User: The target is a HIT domain-containing protein from an Actinomycetes bacterium, and the binder is a nanobody.
Target: MPSEPEDCLFCGLVADGDHVASADGFVAIRDINPLSDTHLLVLPERHVDTFKDIDAFPDEEAGRMLRFVAETARAVGLEDYRVLVNVGAGAGQTIFHLHWHVLGGRVDAGRVATALADVKG
Starting nanobody, numbered straight along the chain: QVQLVESGGGLVQAGGSLRLSCGASGTTLSGATVGWYRQASGKQRELVASITTGGILYYADSVKGRFTISRDNAKNTVYLQMNSLKPEDTAVYYCKAQEEPGRVFINYWGQGTQVTVSS

The predicted pose of the binder on its target:
């Protein structure tokens, strides 16, 4: 049987999860293991595995995705924040549904150090 | 000079409703991200709801489903409709306006309006 969106954790959260924000094919959710005071995941509703597959998005949709990342940060009151994406398992991607991390506030240095050490090893 | 003025606070019984208004002079709220914050006695100020220039809405988990933020551009006013109020909603409520991204702007705050919810 081919893989279905219901086999993807993030596809399930897109469909049934508690969204912090949503617009035009994108959602924002909270990371359940936050690295910082505010830790959001921004992801497209449709399933694309990684940032390597960015060409699957028409230019207009890709632009809306980037704007939604920035607008989500503003909506939750972040002035300064970090945006990152892990690309591939070797860089720490564990769920293969494209998602952007938005990190604001105080960073949990212990959790960041542990995450970076694991990737290197 | 930008000024934000909150109004509509007061004393209400649990289960009741209030509508807060944030009116602005010196800026146009349609060009700003506007947020409602609250600060209960002895606690840190927290964001409860916001609306961006693009219409993205945010609600804190504690108020989702009960509070609604909206903007009336003709009146240069942002509202917070608060329904099913609980004693835990008791706080001073503040309006904050921030300009769109691309430049660093000073955040503007109102002076606050007291909401008190009795059981």
């Amino acid at each position: 049987m081919p893989s279905e969106p219901e086999d993807c954790l993030f596809c399930g959260l897109v469909a049934d999860g508690d969204h912090v924000a949503s617009a035009d094919g994108f959602v924002a959710i909270r990371d359940i293991n936050p690295l910082s005071d505010t830790h959001l995941l921004v992801l497209p509703e449709r399933h694309v595995d990684t940032f390597k597959d960015i060409d699957a998005f028409p230019d207009e949709e890709a632009g809306r995705m980037l704007r939604f990342v920035a607008e989500t940060a503003r909506a939750v009151g972040l002035e300064d924040y970090r945006v990152l994406v892990n690309v591939g398992a070797g860089a720490g991607q564990t769920i293969f549904h494209l998602h952007w991390h938005v990190l604001g506030g105080r960073v949990d240095a212990g959790r960041v150090a542990t995450a970076l050490a694991d990737v290197k090893g | 000079q930008v000024q934000l003025v909150e109004s509509g606070g007061g004393l209400v019984q649990a289960g009741g409703s209030l509508r807060l208004s944030c009116g602005a002079s010196g800026t146009t709220l349609s060009g700003a991200t506007v947020g409602w914050y609250r600060q209960a006695s002895g606690k840190q100020r927290e964001l409860v709801a916001s609306i961006t220039t693009g219409g993205i809405l945010y609600y804190a988990d504690s108020v989702k489903g009960r509070f609604t933020i909206s903007r009336d551009n003709a009146k240069n006013t942002v509202y917070l409709q608060m329904n099913s109020l609980k004693p835990e909603d008791t706080a001073v409520y503040y309006c904050k306006a921030q300009e769109e991204p691309g430049r660093v702007f000073i955040n503007y705050w109102g002076q606050g309006t007291q909401v008190t919810v009795s059981s």

Reply: Everything here is computed, not measured: structures of the complexes are predicted, and binding effects are judged from those models.

User: The first step puts phenylalanine in place of Ser50 and tyrosine in place of Thr52, both in CDR2. How does the pair fare?

Reply: It is expected to reduce affinity by a large margin, so the starting design remains the parent. There, the side chain of Ser50 hydrogen-bonds to the backbone of the target's Ala75, while Thr52 hydrogen-bonds to the target's Glu71 and rests against Ala75. The edited complex isn't modelled reliably enough to read new contacts. Two bulky rings may be too large for this spot, but the pair can't be separated.

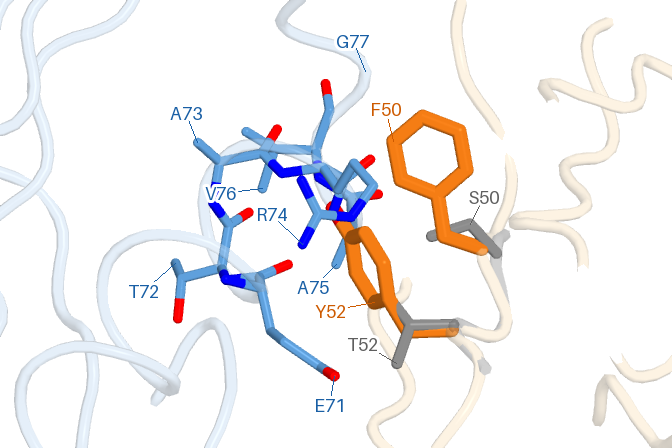
Phenylalanine in place of Ser50 and tyrosine in place of Thr52, laid onto the parent's pose, with old side chains gray, new ones orange and target residues, including Glu71 and Ala75, blue. These views use one predicted model apiece and draw its polar contacts as dashes; the text counts only contacts that most of the models share.

User: Next, isoleucine in place of Tyr58, at the end of CDR2?

Reply: This scores far below the parent and is dropped. Tyr58 lies against the target's Val20, Ala75 and Val76, a greasy patch shared by a strand and a helix. With isoleucine, the model gives no trustworthy placement. Isoleucine is greasy too, so what is missed is probably the broad aromatic ring.

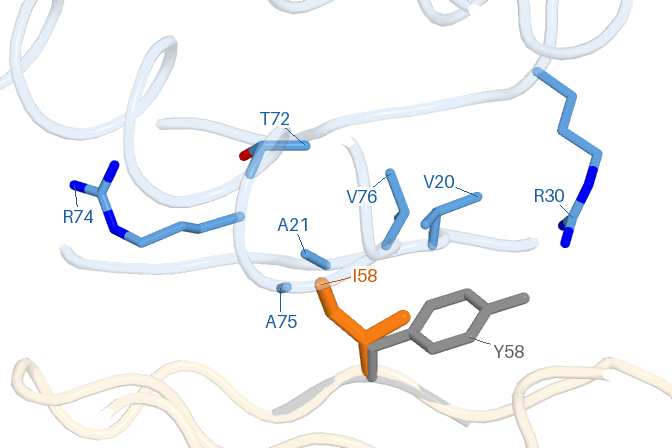
Isoleucine in place of Tyr58, laid onto the parent's pose, near the target's Val20, Ala75 and Val76.

User: What about serine in place of Thr33, in CDR1, together with alanine in place of Thr52?

Reply: A large drop in affinity is expected, and the parent stands. Thr33 sits against the target's Arg74, and Thr52 holds Glu71 and Ala75 as before. The new contacts can't be read with confidence. Alanine has no side-chain hydroxyl to bond with Glu71, which may matter, though the serine edit could also contribute.

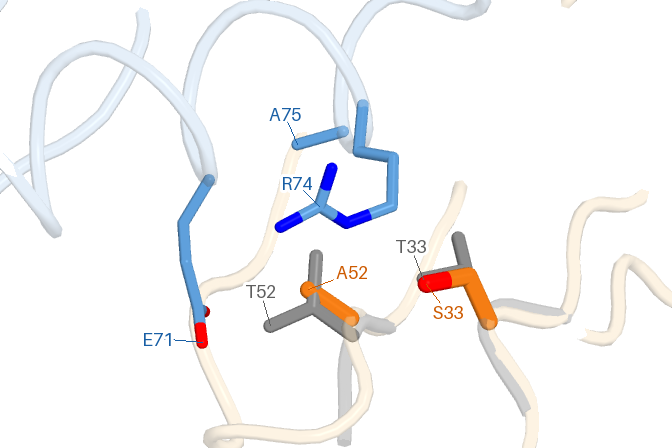
Serine in place of Thr33 and alanine in place of Thr52, laid onto the parent's pose, near the target's Glu71, Arg74 and Ala75.

User: And isoleucine in place of Leu57, also in CDR2?

Reply: Affinity is expected to stay about the same, so the edit isn't carried forward. Leu57 only grazes the target's Val20 and Ala21, and isoleucine does likewise. The two side chains are similar in size and greasiness, which probably explains the indifference.

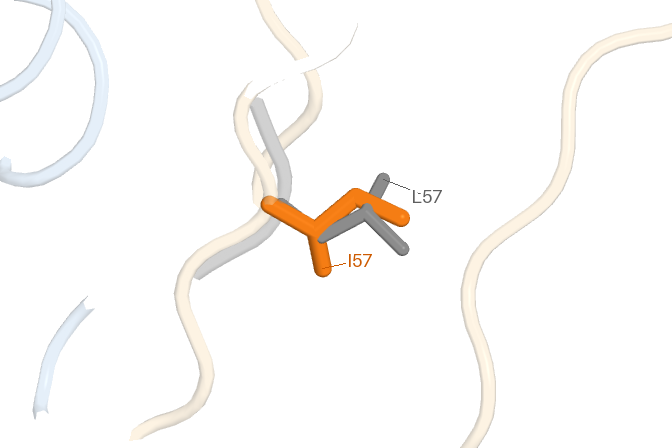
Isoleucine in place of Leu57, with no target residue close enough to be drawn.

User: Phenylalanine in place of Thr52, this time alone?

Reply: It scores far below the parent, which is kept. Thr52 loses its role beside the target's Glu71 and Ala75, and no dependable new arrangement appears. Phenylalanine is larger and can't offer a side-chain hydrogen bond, a likely double handicap. This edit alone is enough for a large predicted loss.

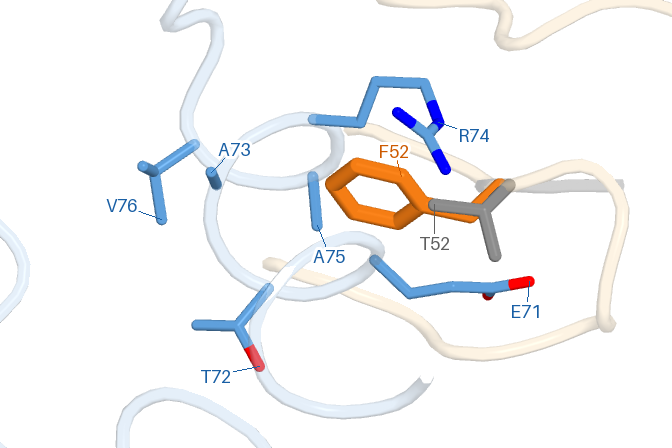
Phenylalanine in place of Thr52, laid onto the parent's pose, near the target's Glu71, Arg74 and Ala75.

User: Now aspartate in place of Tyr58, with tyrosine in place of Asn107 in CDR3?

Reply: The pair is expected to reduce affinity, and the parent is unchanged. Tyr58 covers the target's Val20, Ala75 and Val76; Asn107 hydrogen-bonds to Glu79 in a target loop. Neither replacement has a reliable modelled position. A charged aspartate is a poor match for the greasy patch, though the edit at 107 may share the blame.

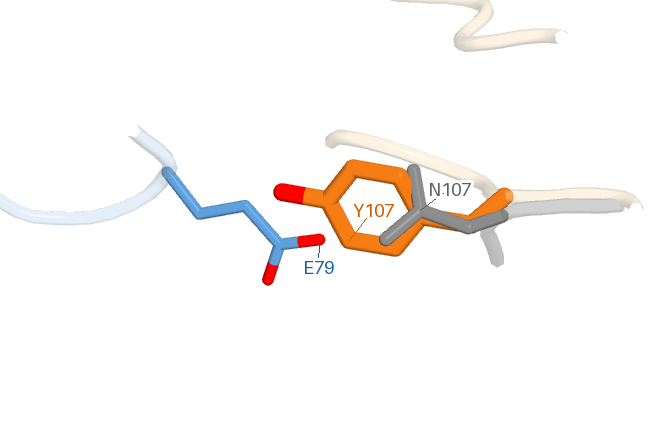
Tyrosine in place of Asn107, laid onto the parent's pose, near the target's Glu79.

User: Serine in place of Thr33 and glutamine in place of Gly54?

Reply: Far below the parent is where this one scores, so neither edit is kept. Thr33 rests on the target's Arg74, and Gly54, in CDR2, comes only marginally near Glu71. The edited interface is too uncertain to interpret. Glutamine is much bulkier than glycine, but the contacts don't show which edit does the harm.

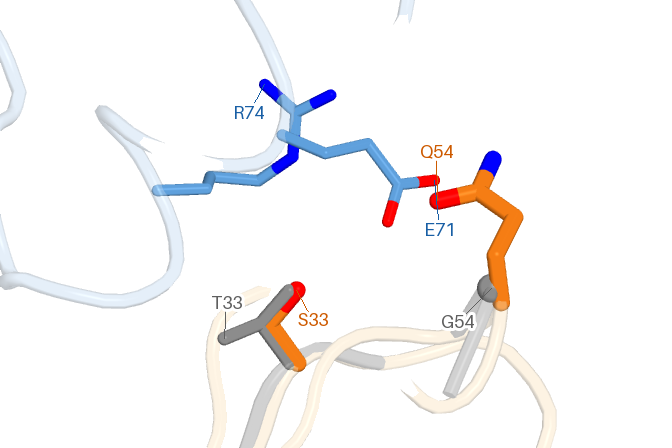
Serine in place of Thr33 and glutamine in place of Gly54, laid onto the parent's pose, near the target's Glu71 and Arg74.

User: Asparagine in place of Tyr58, on its own?

Reply: It is expected to reduce affinity, and the parent keeps its tyrosine. That side chain spans the target's Val20, Ala75 and Val76, while asparagine's position can't be trusted. Asparagine is small and polar, so it probably can't cover the same greasy surface.

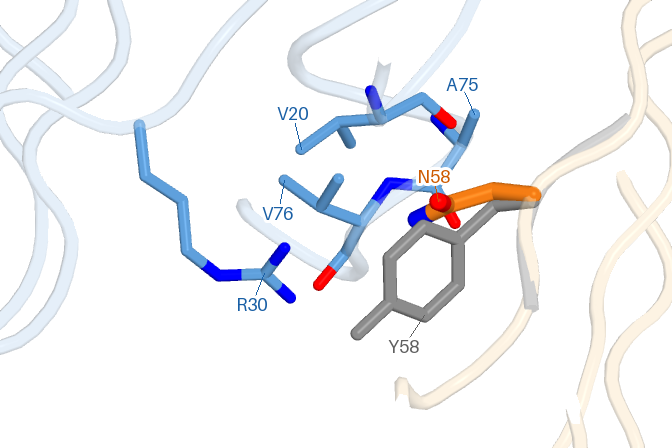
Asparagine in place of Tyr58, laid onto the parent's pose, near the target's Val20, Arg30, Ala75 and Val76.

User: Histidine in place of Ser50?

Reply: This scores below the parent and is set aside. The side chain of Ser50 hydrogen-bonds to the backbone of the target's Ala75; the model is unsure where histidine goes. Histidine can form hydrogen bonds too, so its greater size is the likelier problem.

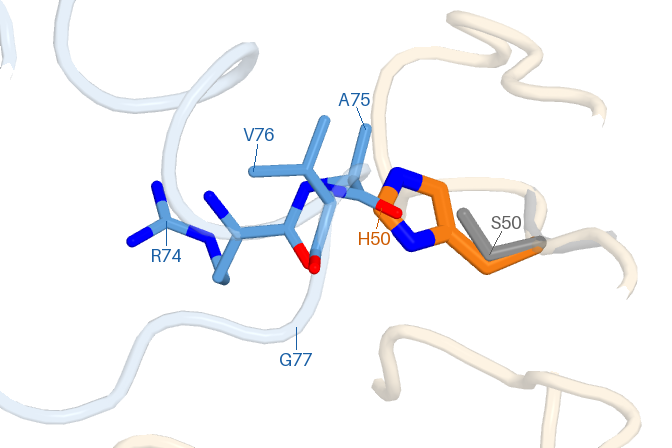
Histidine in place of Ser50, laid onto the parent's pose, near the target's Arg74, Ala75, Val76 and Gly77.

User: Aspartate in place of Ser50, along with alanine in place of Thr53?

Reply: A large loss of affinity is expected, leaving the parent as it was. Ser50 has its bond to the backbone of the target's Ala75, whereas Thr53, in CDR2, has only slight contact with Glu71. No new contacts can be read reliably. Aspartate brings a charge and more bulk to position 50, a plausible cause, but the two edits aren't tested apart.

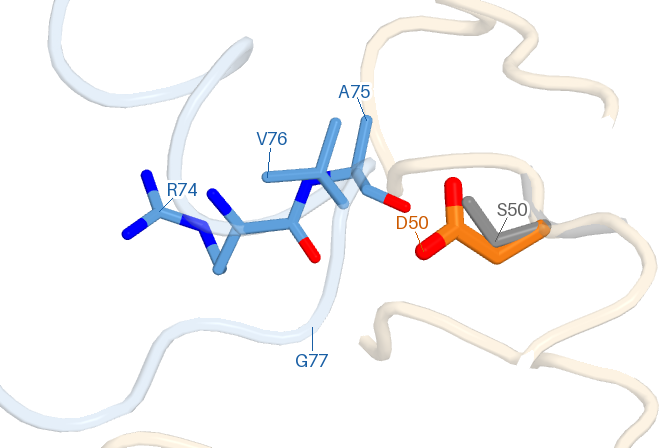
Aspartate in place of Ser50, laid onto the parent's pose, near the target's Arg74, Ala75, Val76 and Gly77.

User: Glycine in place of Val104 and tyrosine in place of Phe105, both in CDR3?

Reply: Together they are expected to enhance affinity, and both enter the new parent. Neither original residue has a lasting contact with the target. Gly104 has none either, but Tyr105 now comes lightly near the target's Arg74, and the backbone of Gly54 hydrogen-bonds to Glu71. Tyrosine's added hydroxyl may suit this polar surface better, though credit can't be divided between the edits.

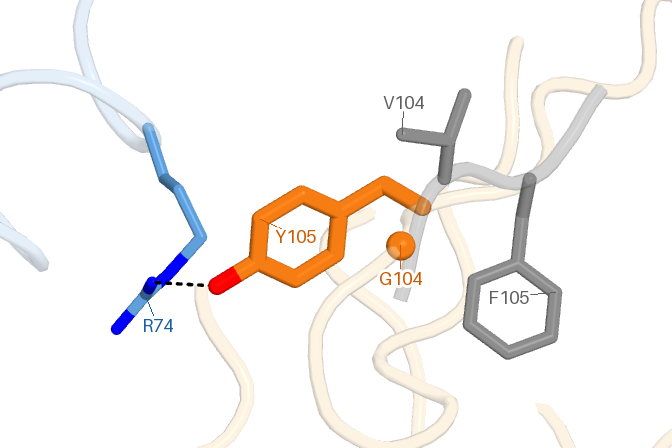
Glycine in place of Val104 and tyrosine in place of Phe105, near the target's Arg74.

User: On that parent, glutamate in place of Tyr58 and histidine in place of Asn107?

Reply: The pair scores far below the parent and is rejected. It replaces both the tyrosine lying on the target's Val20, Ala75 and Val76 and the asparagine bonded to Glu79. The resulting pose isn't dependable. Glutamate's charge probably sits badly against the greasy patch, with histidine's share unknown.

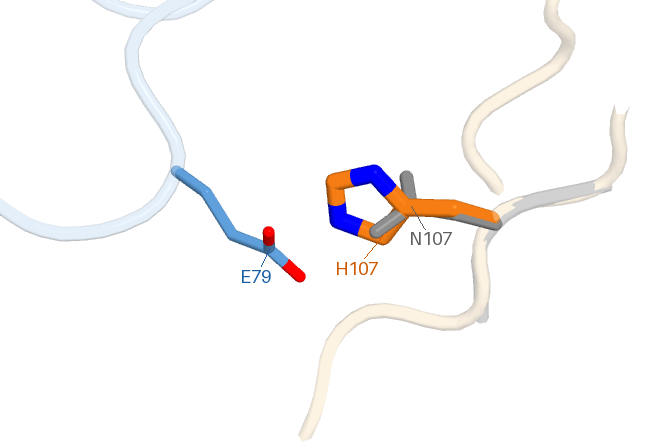
Histidine in place of Asn107, laid onto the parent's pose, near the target's Glu79.

User: Aspartate in place of Gly31, in CDR1, and valine in place of Ile56, in CDR2?

Reply: Affinity is expected to improve, so both edits join the parent. Position 31 has no steady target contact before or after. Val56 still sits against the target's Phe68 and Glu71, as Ile56 did, and Thr52 now also rests on Arg74. The slimmer valine may let the loop settle a little differently, but the contacts don't settle which edit helps.

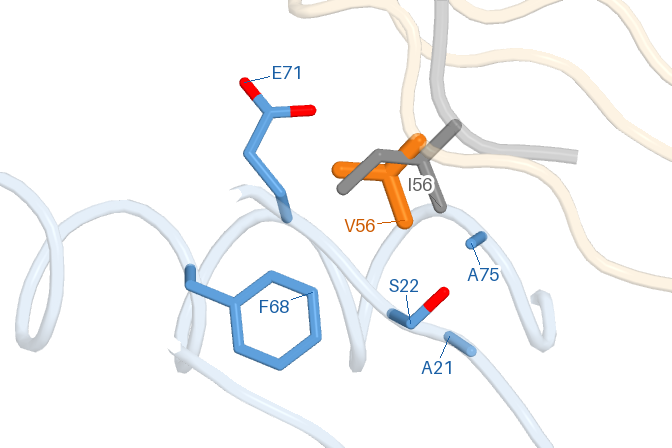
Valine in place of Ile56, near the target's Phe68, Glu71 and Ala75.

User: Lysine in place of Thr53?

Reply: It scores far above the parent and becomes part of the new one. The contacts only partly explain this: Thr53's hydrogen bond to the target's Glu71 is gone, and Lys53 lies near Arg74, a like charge. Elsewhere, though, the side chain of Gln98 gains a hydrogen bond to the backbone of Leu78, and Tyr105 settles against Asp80. Those CDR3 contacts may outweigh the local cost.

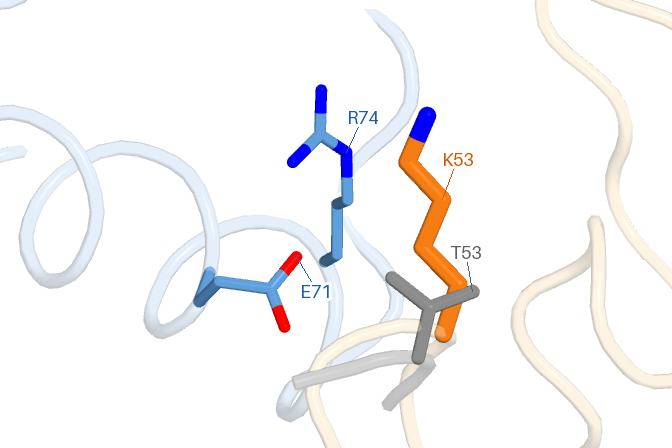
Lysine in place of Thr53, near the target's Glu71 and Arg74.

User: Glutamate in place of Thr33?

Reply: A large drop in affinity is expected, so Thr33 stays. It rests on the target's Arg74, and glutamate's placement is uncertain. Opposite charges should attract here, so the contacts don't explain the loss; glutamate's greater size is one possibility.

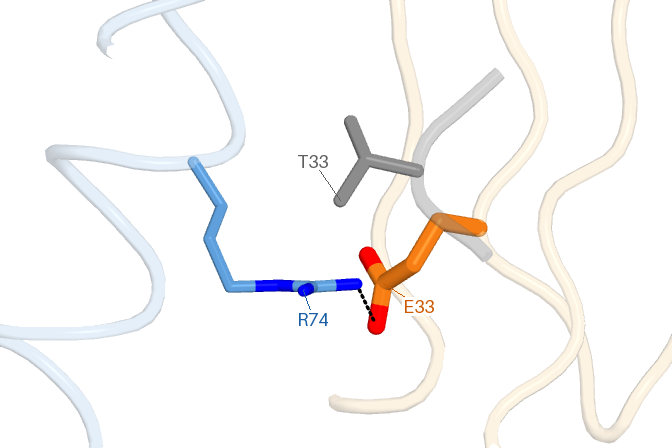
Glutamate in place of Thr33, near the target's Arg74.

User: Serine in place of Lys53 and arginine in place of Gln98?

Reply: This pair scores below the parent, which keeps both residues. Ser53 has only slight contact with the target's Glu71. Arg98 lies against Glu79 but gives up Gln98's bond to the backbone of Leu78. Lys96 gains a salt bridge with Glu79, yet Tyr105 loses its hold on Glu79 and Asp80. That loss may outweigh the new charge pairing, though neither edit can be singled out.

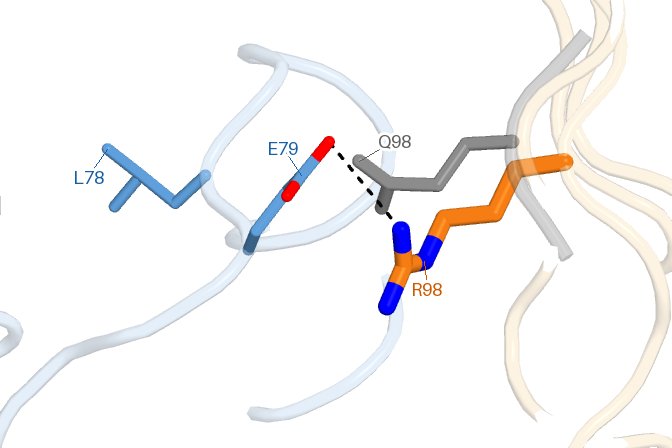
Arginine in place of Gln98, near the target's Leu78 and Glu79.

User: Aspartate in place of Thr52?

Reply: It is expected to reduce affinity greatly, and the parent is retained. Thr52 hydrogen-bonds to the target's Glu71 and touches Glu71, Arg74 and Ala75; aspartate finds no reliable pose. Its negative charge probably repels Glu71.

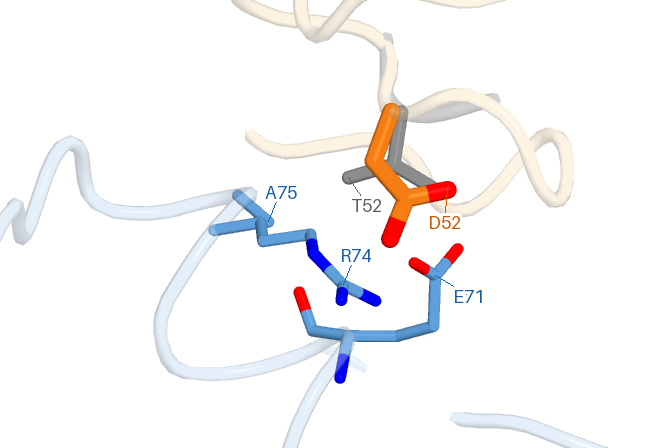
Aspartate in place of Thr52, laid onto the parent's pose, near the target's Glu71, Arg74 and Ala75.

User: Which design ends up best overall?

Reply: The parent that gained Lys53. It also carries Asp31, Val56, Gly104 and Tyr105, and is predicted to bind far better than the start.
Best design: QVQLVESGGGLVQAGGSLRLSCGASGTTLSDATVGWYRQASGKQRELVASITKGGVLYYADSVKGRFTISRDNAKNTVYLQMNSLKPEDTAVYYCKAQEEPGRGYINYWGQGTQVTVSS

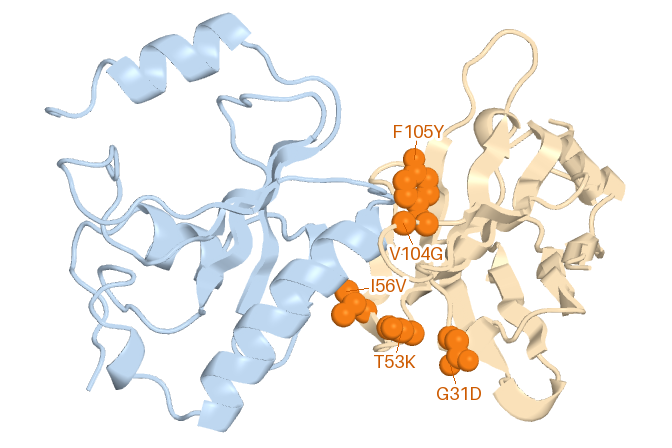
The whole final complex, with the target pale blue, the binder pale orange and the side chains that differ from the start shown as orange spheres.

User: So what does this target want from a binder?

Reply: The predictions favor a compact, polar CDR2 against the target's helix, a tyrosine beside it, and polar CDR3 contacts with the loop that follows.

Keep threonine at 52, where a small side chain with a hydroxyl meets Glu71. Phenylalanine and aspartate each do badly alone, and tyrosine and alanine do badly in pairs. Keep serine at 50 for the backbone of Ala75: histidine alone is worse, as are the pairs containing phenylalanine or aspartate. Position 58 favors tyrosine over Val20, Ala75 and Val76; isoleucine and asparagine fail alone, aspartate and glutamate in pairs. Threonine suits 33, beside Arg74. Glutamate is much worse there, while serine is tested only in losing pairs.

Lysine at 53 is strongly favored over threonine, even with Arg74 nearby, so a like charge isn't always a reason to reject an edit. Valine at 56 keeps the contact with Phe68 and Glu71, and 57 tolerates a similar greasy residue.

In CDR3, favor tyrosine at 105 for Glu79 and Asp80, and glutamine at 98 for the backbone of Leu78, though the evidence for both comes from paired edits. Asn107 bonds to Glu79, but its replacements are only tried alongside changes at 58. Glu100 with Arg74, and Lys64 with Asp18, form salt bridges worth keeping, though neither is tested.

Above all, avoid bulk or negative charge at 50 and 52, and avoid losing the aromatic ring at 58.